Engineer: The target is a dehydrogenase from Paenibacillaceae, possibly just one domain of it. Its site is mostly helical, a hydrophobic patch bordered by charged residues, many of them basic.

The target sequence is: MKMFQEKHSSQLPNPRSIRRACGKELYRTVKRLKQHIPAALVEQAEQLYVKRVFGNLIWITENRSNRKVLADWWDEEISEEIALLWNVDRTKLMQAFRDAFGG

Our first working design is this 66-residue minibinder: SEEEGLLPDDTPDERRARREFNRNLSILAEYLRQTGGDKDAAMRMWFRGLRQQDPEFFEELMAEVE

Predicted structure:
Amino acid sequence: MKMFQEKHSSQLPNPRSIRRACGKELYRTVKRLKQHIPAALVEQAEQLYVKRVFGNLIWITENRSNRKVLADWWDEEISEEIALLWNVDRTKLMQAFRDAFGG
Amino acid sequence: SEEEGLLPDDTPDERRARREFNRNLSILAEYLRQTGGDKDAAMRMWFRGLRQQDPEFFEELMAEVE
């Protein structure tokens, strides 16, 4: 039986790719921290990060080519909570994130 | 640009994820152009597209955002 496929615009957003990108960035950050972070805690951080991205999509889109500004945003809006969640030094976390993010 | 934020030591999966992410932002940027900078209208179009593309994930997301 042939299933109908939607024939709408080729410009539909794919929200799972946003979550996937957030997760990849966090694992790259953990790799650079050179500390063990349990997978469950990385997943909790991913949920937080995804929420902040979706809640700030317009601003992120407007600044999408400025990696430093985006990394500064991550520092301001996200880093404290993740540093507490992972029990890591916030300054070391930000250094690892900027290296992983390119900001 | 799909190439924004790629690093030389990215794995193929990391490159793919970044390119897909950038594509989502490019879609929203296009909606902003179409609506003449009307942020609320652009976000409504974007979320409508999310619902069409992945209704299950959309419902999951809306529960978290609220």
């Amino acid at each position: 039986m042939k299933m109908f496929q939607e024939k709408h615009s080729s410009q539909l957003p794919n929200p799972r790719s946003i979550r996937r990108a957030c997760g990849k960035e966090l694992y790259r950050t953990v790799k650079r921290l050179k500390q063990h972070i349990p997978a469950a805690l990385v997943e909790q951080a991913e949920q937080l990060y995804v929420k902040r991205v979706f809640g700030n999509l317009i601003w992120i889109t407007e600044n999408r080519s400025n990696r430093k500004v985006l990394a500064d945003w991550w520092d301001e809006e996200i880093s404290e909570e993740i540093a507490l969640l992972w029990n890591v030094d916030r300054t070391k976390l930000m250094q690892a994130f900027r290296d992983a993010f390119g900001g | 640009s799909e190439e924004e934020g790629l690093l030389p030591d990215d794995t193929p999966d990391e490159r793919r994820a970044r390119r897909e992410f950038n594509r989502n932002l490019s879609i929203l940027a296009e909606y902003l152009r179409q609506t003449g900078g009307d942020k609320d209208a652009a976000m409504r179009m974007w979320f409508r597209g999310l619902r069409q593309q992945d209704p299950e994930f959309f419902e999951e997301l809306m529960a978290e955002v609220e």

Analyst: Every structure and binding outcome we discuss is computed, and none is measured.

Engineer: In the binder's first helix, Leu25 rests against target Arg64; in its third, Glu56 grazes target Arg16. Rate Leu25Glu+Glu56Phe as positive, negative or null for affinity.

Analyst: Strongly negative, by prediction. Glu25 still meets Arg64, Phe56 finds no stable partner, and binder Glu64 loses its salt bridge to target Lys51. Charge beside the hydrophobic patch may be costly, but the two edits can't be separated.

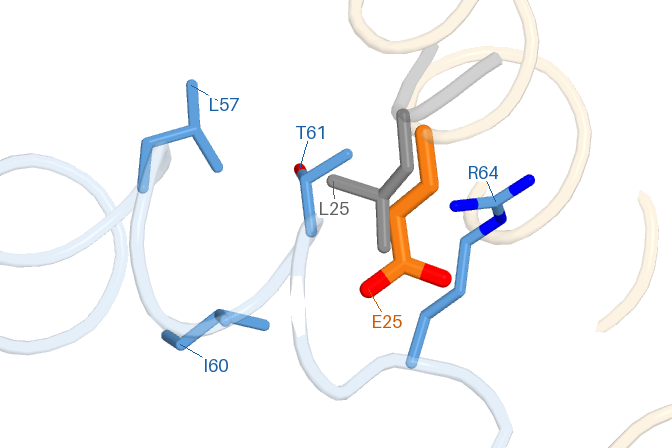
Leu25Glu near target Leu57, Ile60, Thr61 and Arg64, with the old side chain gray, the new one orange and target residues blue. Here and below, any dashes link polar atoms that lie close in one sampled model; some don't hold up in repeat predictions, and the text doesn't count them.

Engineer: Binder Phe21 lies against target Ile18, Ala21 and Val53, and binder Leu28 against target Leu57, Ile58 and Thr61. Does Phe21Leu+Leu28Gln disrupt association?

Analyst: Yes, predicted association is severely disrupted, and the candidate can't be placed reliably. Shrinking one hydrophobic side chain while making another polar probably undermines the first helix's grip.

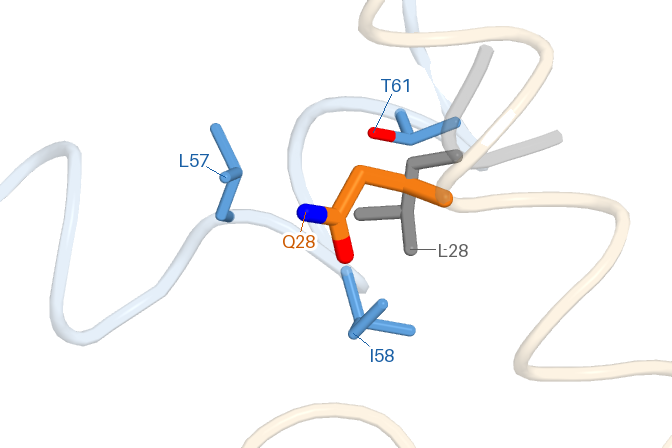
Leu28Gln beside target Leu57, Ile58 and Thr61.

Engineer: Asp9, in the binder's opening loop, pairs with target Arg32. Phe57, in its third helix, covers target Pro15, Arg16, Arg19 and Phe54. True or false: Asp9Trp+Phe57Trp would cost some binding.

Analyst: True, a loss is predicted. Trp9 gives up the salt bridge and only brushes target Arg28, while Trp57 keeps the same neighbours. Lost charge pairing, added bulk or both could be responsible.

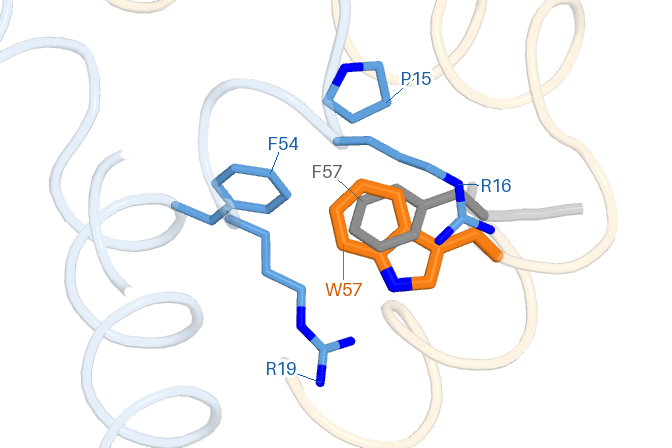
Phe57Trp among target Pro15, Arg16, Arg19 and Phe54.

Engineer: Leu25Gly removes the binder side chain that leans on target Arg64. Is it an improvement over the working design?

Analyst: No, it's a predicted step backward. Gly25 hardly reaches the target, and binder Ile27 and Tyr31 both lose target Gln11. Glycine probably sacrifices packing and loosens the helix.

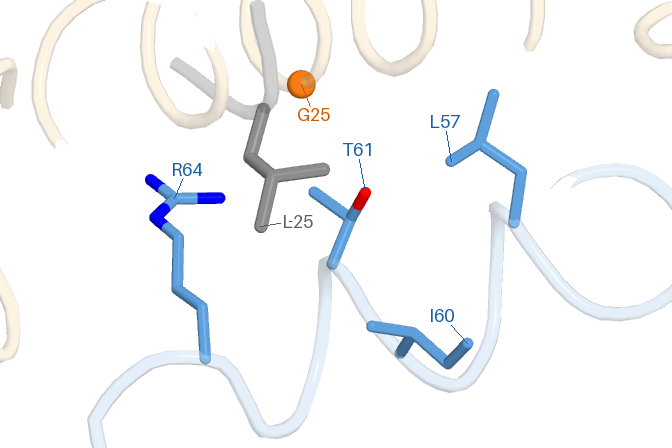
Leu25Gly near target Leu57, Ile60, Thr61 and Arg64.

Engineer: One turn along, binder Ala29 just skims target Thr61 and Arg64. How would you rate Ala29Gly for affinity?

Analyst: Negative, the prediction suggests. Gly29 still skims Thr61, and binder Asp54 slips off target Pro15. With so little direct contact at stake, glycine's poor helix propensity is a plausible cause.

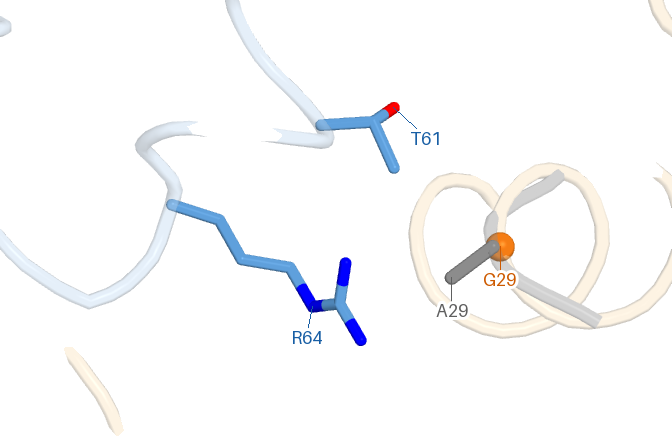
Ala29Gly beside target Thr61 and Arg64.

Engineer: Further up that helix, Leu32 touches target Ile58. Does Leu32Tyr disrupt association?

Analyst: Yes, modelled association is disrupted. Tyr32 trades that contact for a hydrogen bond to target Glu62. A bond that must compete with water may not repay the lost hydrophobic packing.

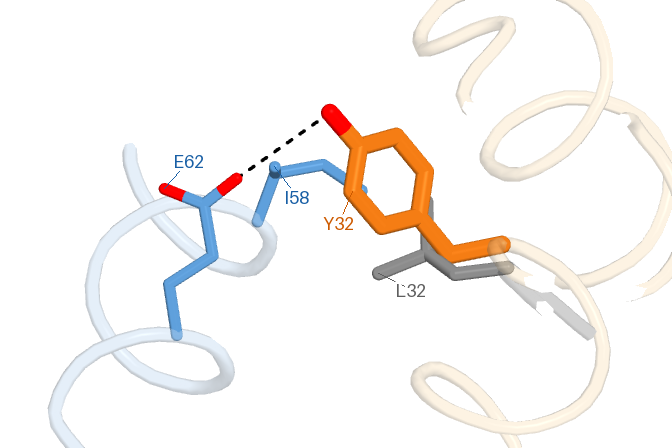
Leu32Tyr beside target Ile58 and Glu62.

Engineer: Glu14, early in the binder's first helix, lies against target Lys24 and forms a salt bridge with target Arg28. True or false: Glu14Lys would cost binding.

Analyst: True, computed binding falls. Lys14 still touches Arg28, but its bridge is gone, as is the one from binder Asp10. This basic stretch of the target likely repels another positive charge.

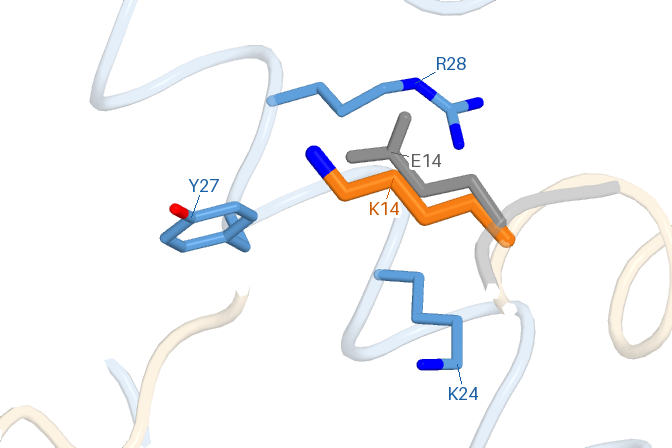
Glu14Lys facing target Lys24, Tyr27 and Arg28.

Engineer: Leu32Tyr+Phe57Tyr changes the binder's leucine on target Ile58 and its ring over target Pro15, Arg16, Arg19 and Phe54. Is this candidate an improvement?

Analyst: No, it's expected to be a step backward. Tyr32 only grazes target Glu62, and Tyr57 loses Phe54. Since Leu32Tyr is unfavorable alone, the second edit's share is unclear.

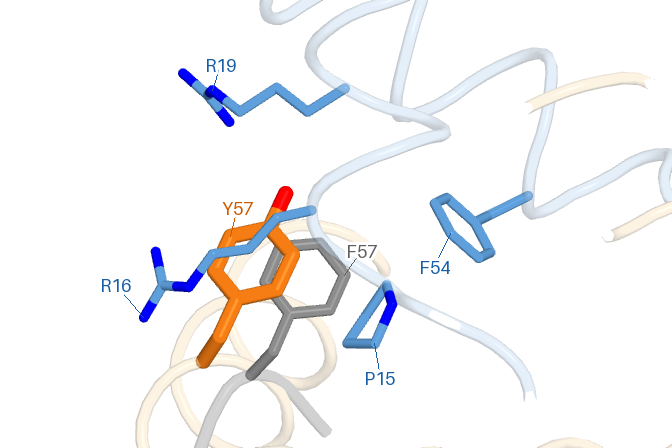
Phe57Tyr among target Pro15, Arg16, Arg19 and Phe54.

Engineer: Back to binder Leu28, seated on target Leu57, Ile58 and Thr61. Rate Leu28Tyr for affinity.

Analyst: Most likely negative, as modelled. Tyr28 keeps only Thr61, and binder Leu32 also loses target Ile58. The long, polar-tipped ring apparently fits this surface less well than a branched aliphatic chain.

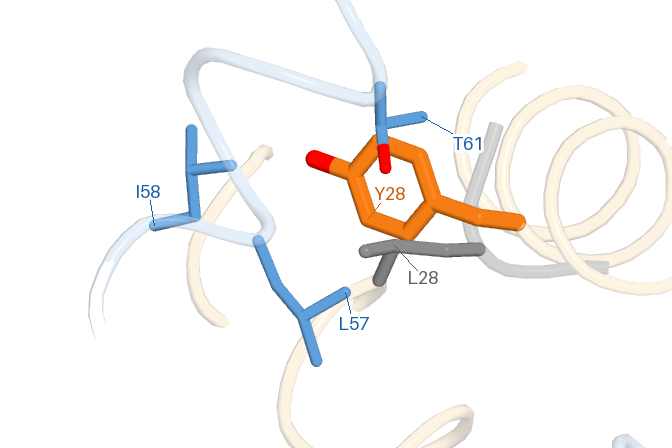
Leu28Tyr beside target Leu57, Ile58 and Thr61.

Engineer: Lys39, in the binder's second helix, lies along target Ile58 and pairs with target Glu62. Does Lys39Met disrupt association?

Analyst: Yes, severely, according to the prediction. No trustworthy bound arrangement emerges, so Met39's contacts are unknown. Methionine has similar length but no charge, which suggests the positive charge matters here.

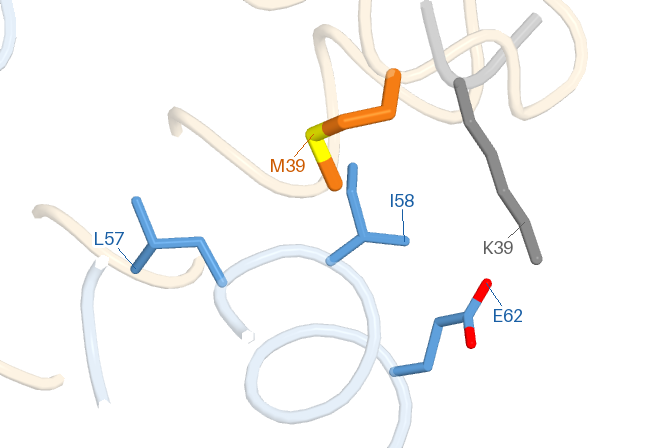
Lys39Met, laid onto the earlier design's pose, near target Leu57, Ile58 and Glu62.

Engineer: Binder Glu56 has only that glancing contact with target Arg16. True or false: Glu56Leu would cost binding.

Analyst: False; predicted binding is retained, with no gain to carry forward. Leu56 makes no lasting contact, so the position seems peripheral. That hints, without proof, that Leu25Glu is the larger problem in Leu25Glu+Glu56Phe.

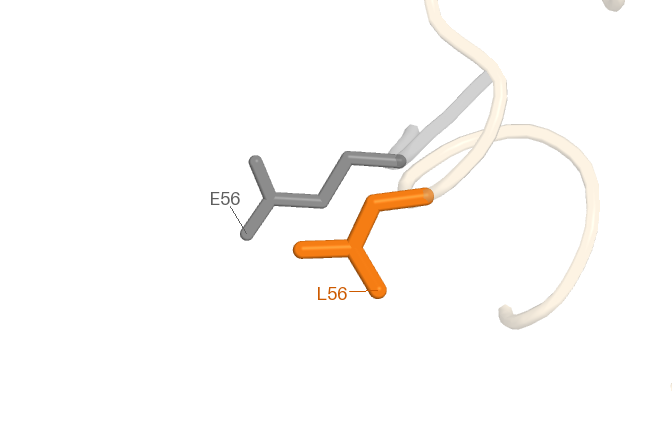
Glu56Leu, with the old binder laid onto the new pose and no target residue close enough to draw.

Engineer: Glu20, in the binder's first helix, touches target Ser17 and bridges to target Arg20. Is Glu20Asp an improvement?

Analyst: No, it's predicted to be on par. The shorter Asp20 keeps Ser17 but loses the salt bridge, so that particular pair probably contributes little.

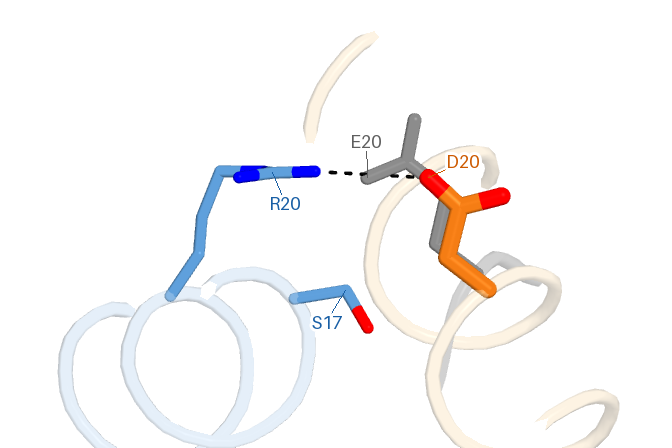
Glu20Asp beside target Ser17 and Arg20.

Engineer: In the binder's opening loop, Leu7 rests on target Gly102. Is Leu7Glu positive, negative or null for affinity?

Analyst: Negative is the expectation. Glu7 makes only faint contact with target Arg28, Phe101 and Gly102. A carboxylate presumably prefers water to the surface leucine covers.

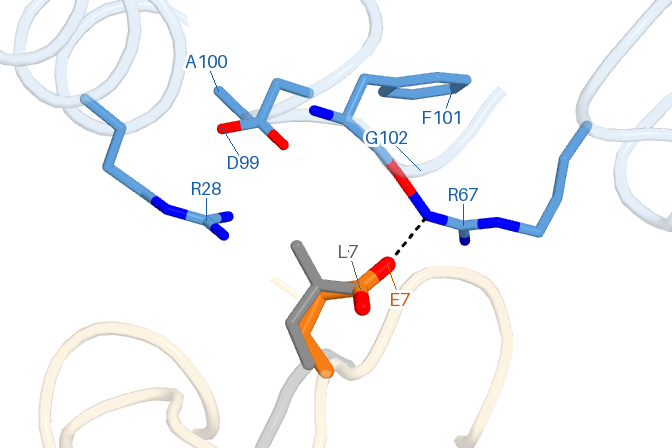
Leu7Glu near target Arg28, Arg67, Phe101 and Gly102.

Engineer: Binder Ala29 scarcely reaches target Thr61 and Arg64. Does Ala29Leu disrupt association?

Analyst: No, modelled association is essentially unaffected, and alanine stays. Leu29 settles against Thr61, while binder Asp54 loses its packing against target Pro15. Given the glycine result, supporting the helix may matter more here than size.

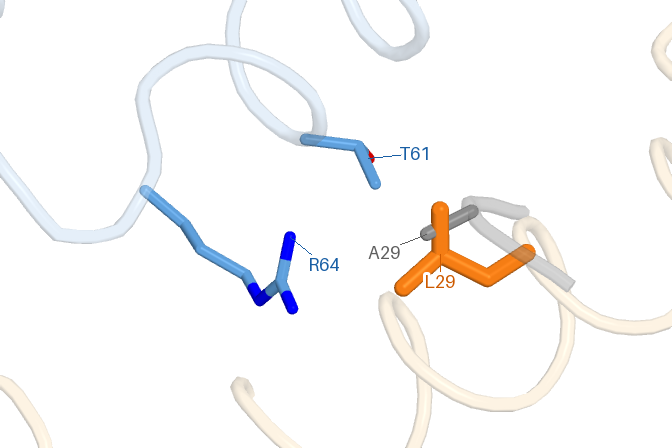
Ala29Leu beside target Thr61 and Arg64.

Engineer: Phe57Gly removes the binder's ring from target Pro15, Arg16, Arg19 and Phe54. True or false: it would cost binding.

Analyst: False; it gains a great deal of predicted binding and becomes the working design. Gly57 merely brushes Pro15 and Arg16, but binder Leu61 now reaches target Pro15, and binder Glu64 switches its salt bridge from target Lys51 to Arg19. Binder Glu14 also gains a bridge to target Lys31. A ring here may keep the third helix from settling, which would fit the tryptophan and tyrosine candidates too.

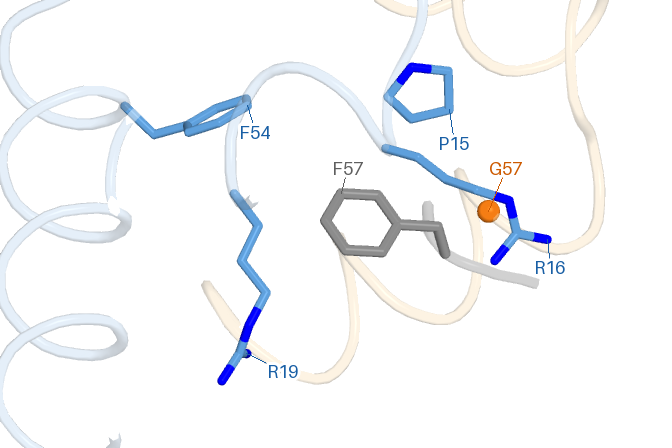
Phe57Gly among target Pro15, Arg16, Arg19 and Phe54.

Engineer: Binder Glu64 now touches target Val50 as well as pairing with Arg19. Is Glu64Met an improvement over this working design?

Analyst: No, computed binding is on par, so glutamate stays. Met64 lies against target Arg19, Gln47 and Val50, and that packing may offset the lost bridge.

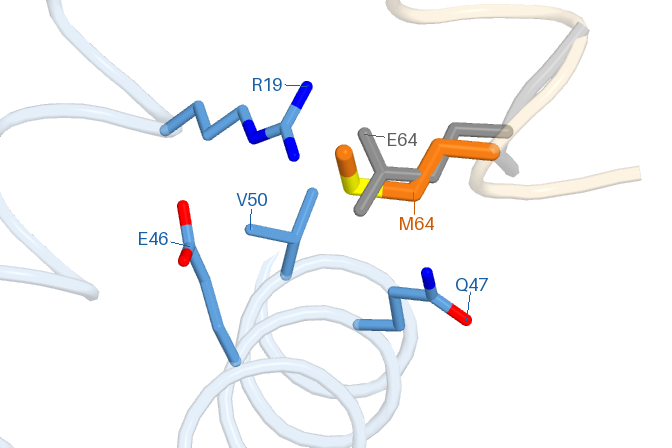
Glu64Met near target Arg19, Glu46, Gln47 and Val50.

Engineer: Trp46, in the binder's second helix, contacts target Pro13, Ile18, Phe54 and Leu57. Rate Trp46Phe for affinity.

Analyst: Positive, by prediction, and it joins the working design. Phe46 keeps only Pro13 and Leu57, but binder Leu25 now also reaches target Leu57, and binder Glu14 pairs with target Arg28 instead of Lys31. The smaller ring may let neighbouring side chains seat better.

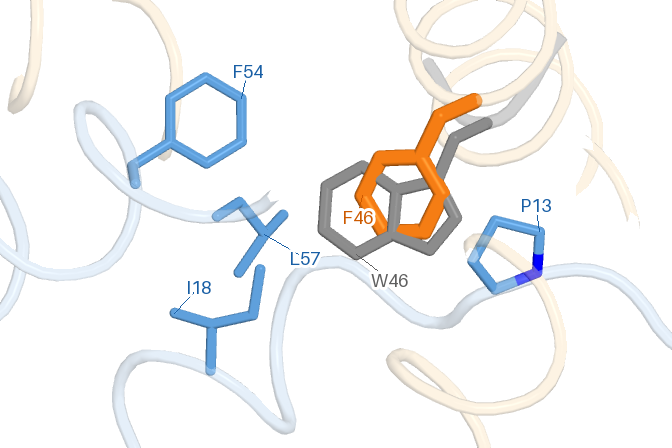
Trp46Phe among target Pro13, Ile18, Phe54 and Leu57.

Engineer: Asp10, in the binder's opening loop, bridges to target Arg28, while the binder's terminal Glu66 has no steady partner. Does Asp10Met+Glu66Gln disrupt association?

Analyst: No, predicted association is promoted, and both edits are kept. Met10 lies along Arg28, and Gln66 grazes target Lys51. Methionine may cover arginine's hydrocarbon stem while nearby binder acids satisfy its charge, but neither edit can be credited alone.

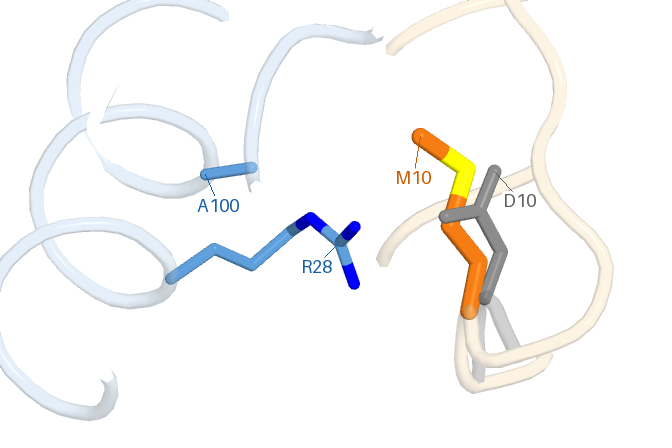
Asp10Met beside target Arg28 and Ala100.

Engineer: Which design comes out best overall?

Analyst: The one carrying Asp10Met+Trp46Phe+Phe57Gly+Glu66Gln. It is predicted to bind far better than the start, with a confidently modelled interface.

Its sequence is: SEEEGLLPDMTPDERRARREFNRNLSILAEYLRQTGGDKDAAMRMFFRGLRQQDPEGFEELMAEVQ

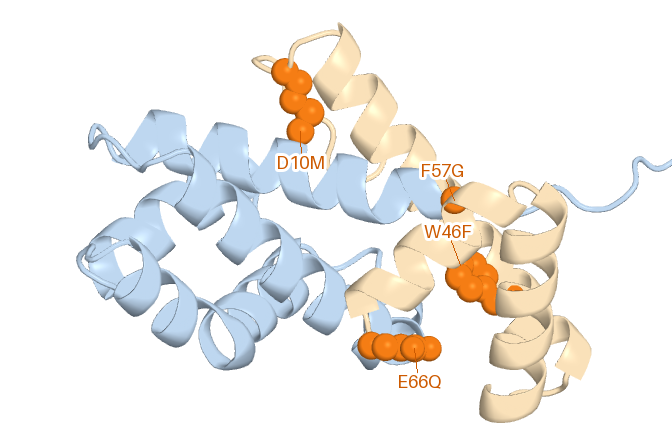
The whole final complex, with the target pale blue, the binder pale orange and side chains that differ from the start as orange spheres.

Engineer: So what does this target want from a binder?

Analyst: The predictions favor a hydrophobic face on the first helix, with binder Phe21 against target Ile18, Ala21 and Val53, and leucines at 25, 28 and 32 along the target stretch from Leu57 to Arg64. Beside that face, they favor less bulk: phenylalanine at binder position 46 and glycine at 57, with binder Leu61 covering target Pro15 and Phe54. A side chain with many contacts isn't necessarily the best fit.

Around the edge, they favor binder Leu7 on target Gly102, an acid at binder position 14 facing target Arg28, and binder Met10 and Gln66 taken together. They also favor binder Lys39, although in the final model it touches target Ile58 without bridging to Glu62. Binder positions 20, 29, 56 and 64 each tolerate a substitution. The things to avoid in the binder are glycine at 25 or 29, tyrosine at 28 or 32, a positive charge at 14, an aromatic ring at 57 and, probably, polar replacements for the interface leucines.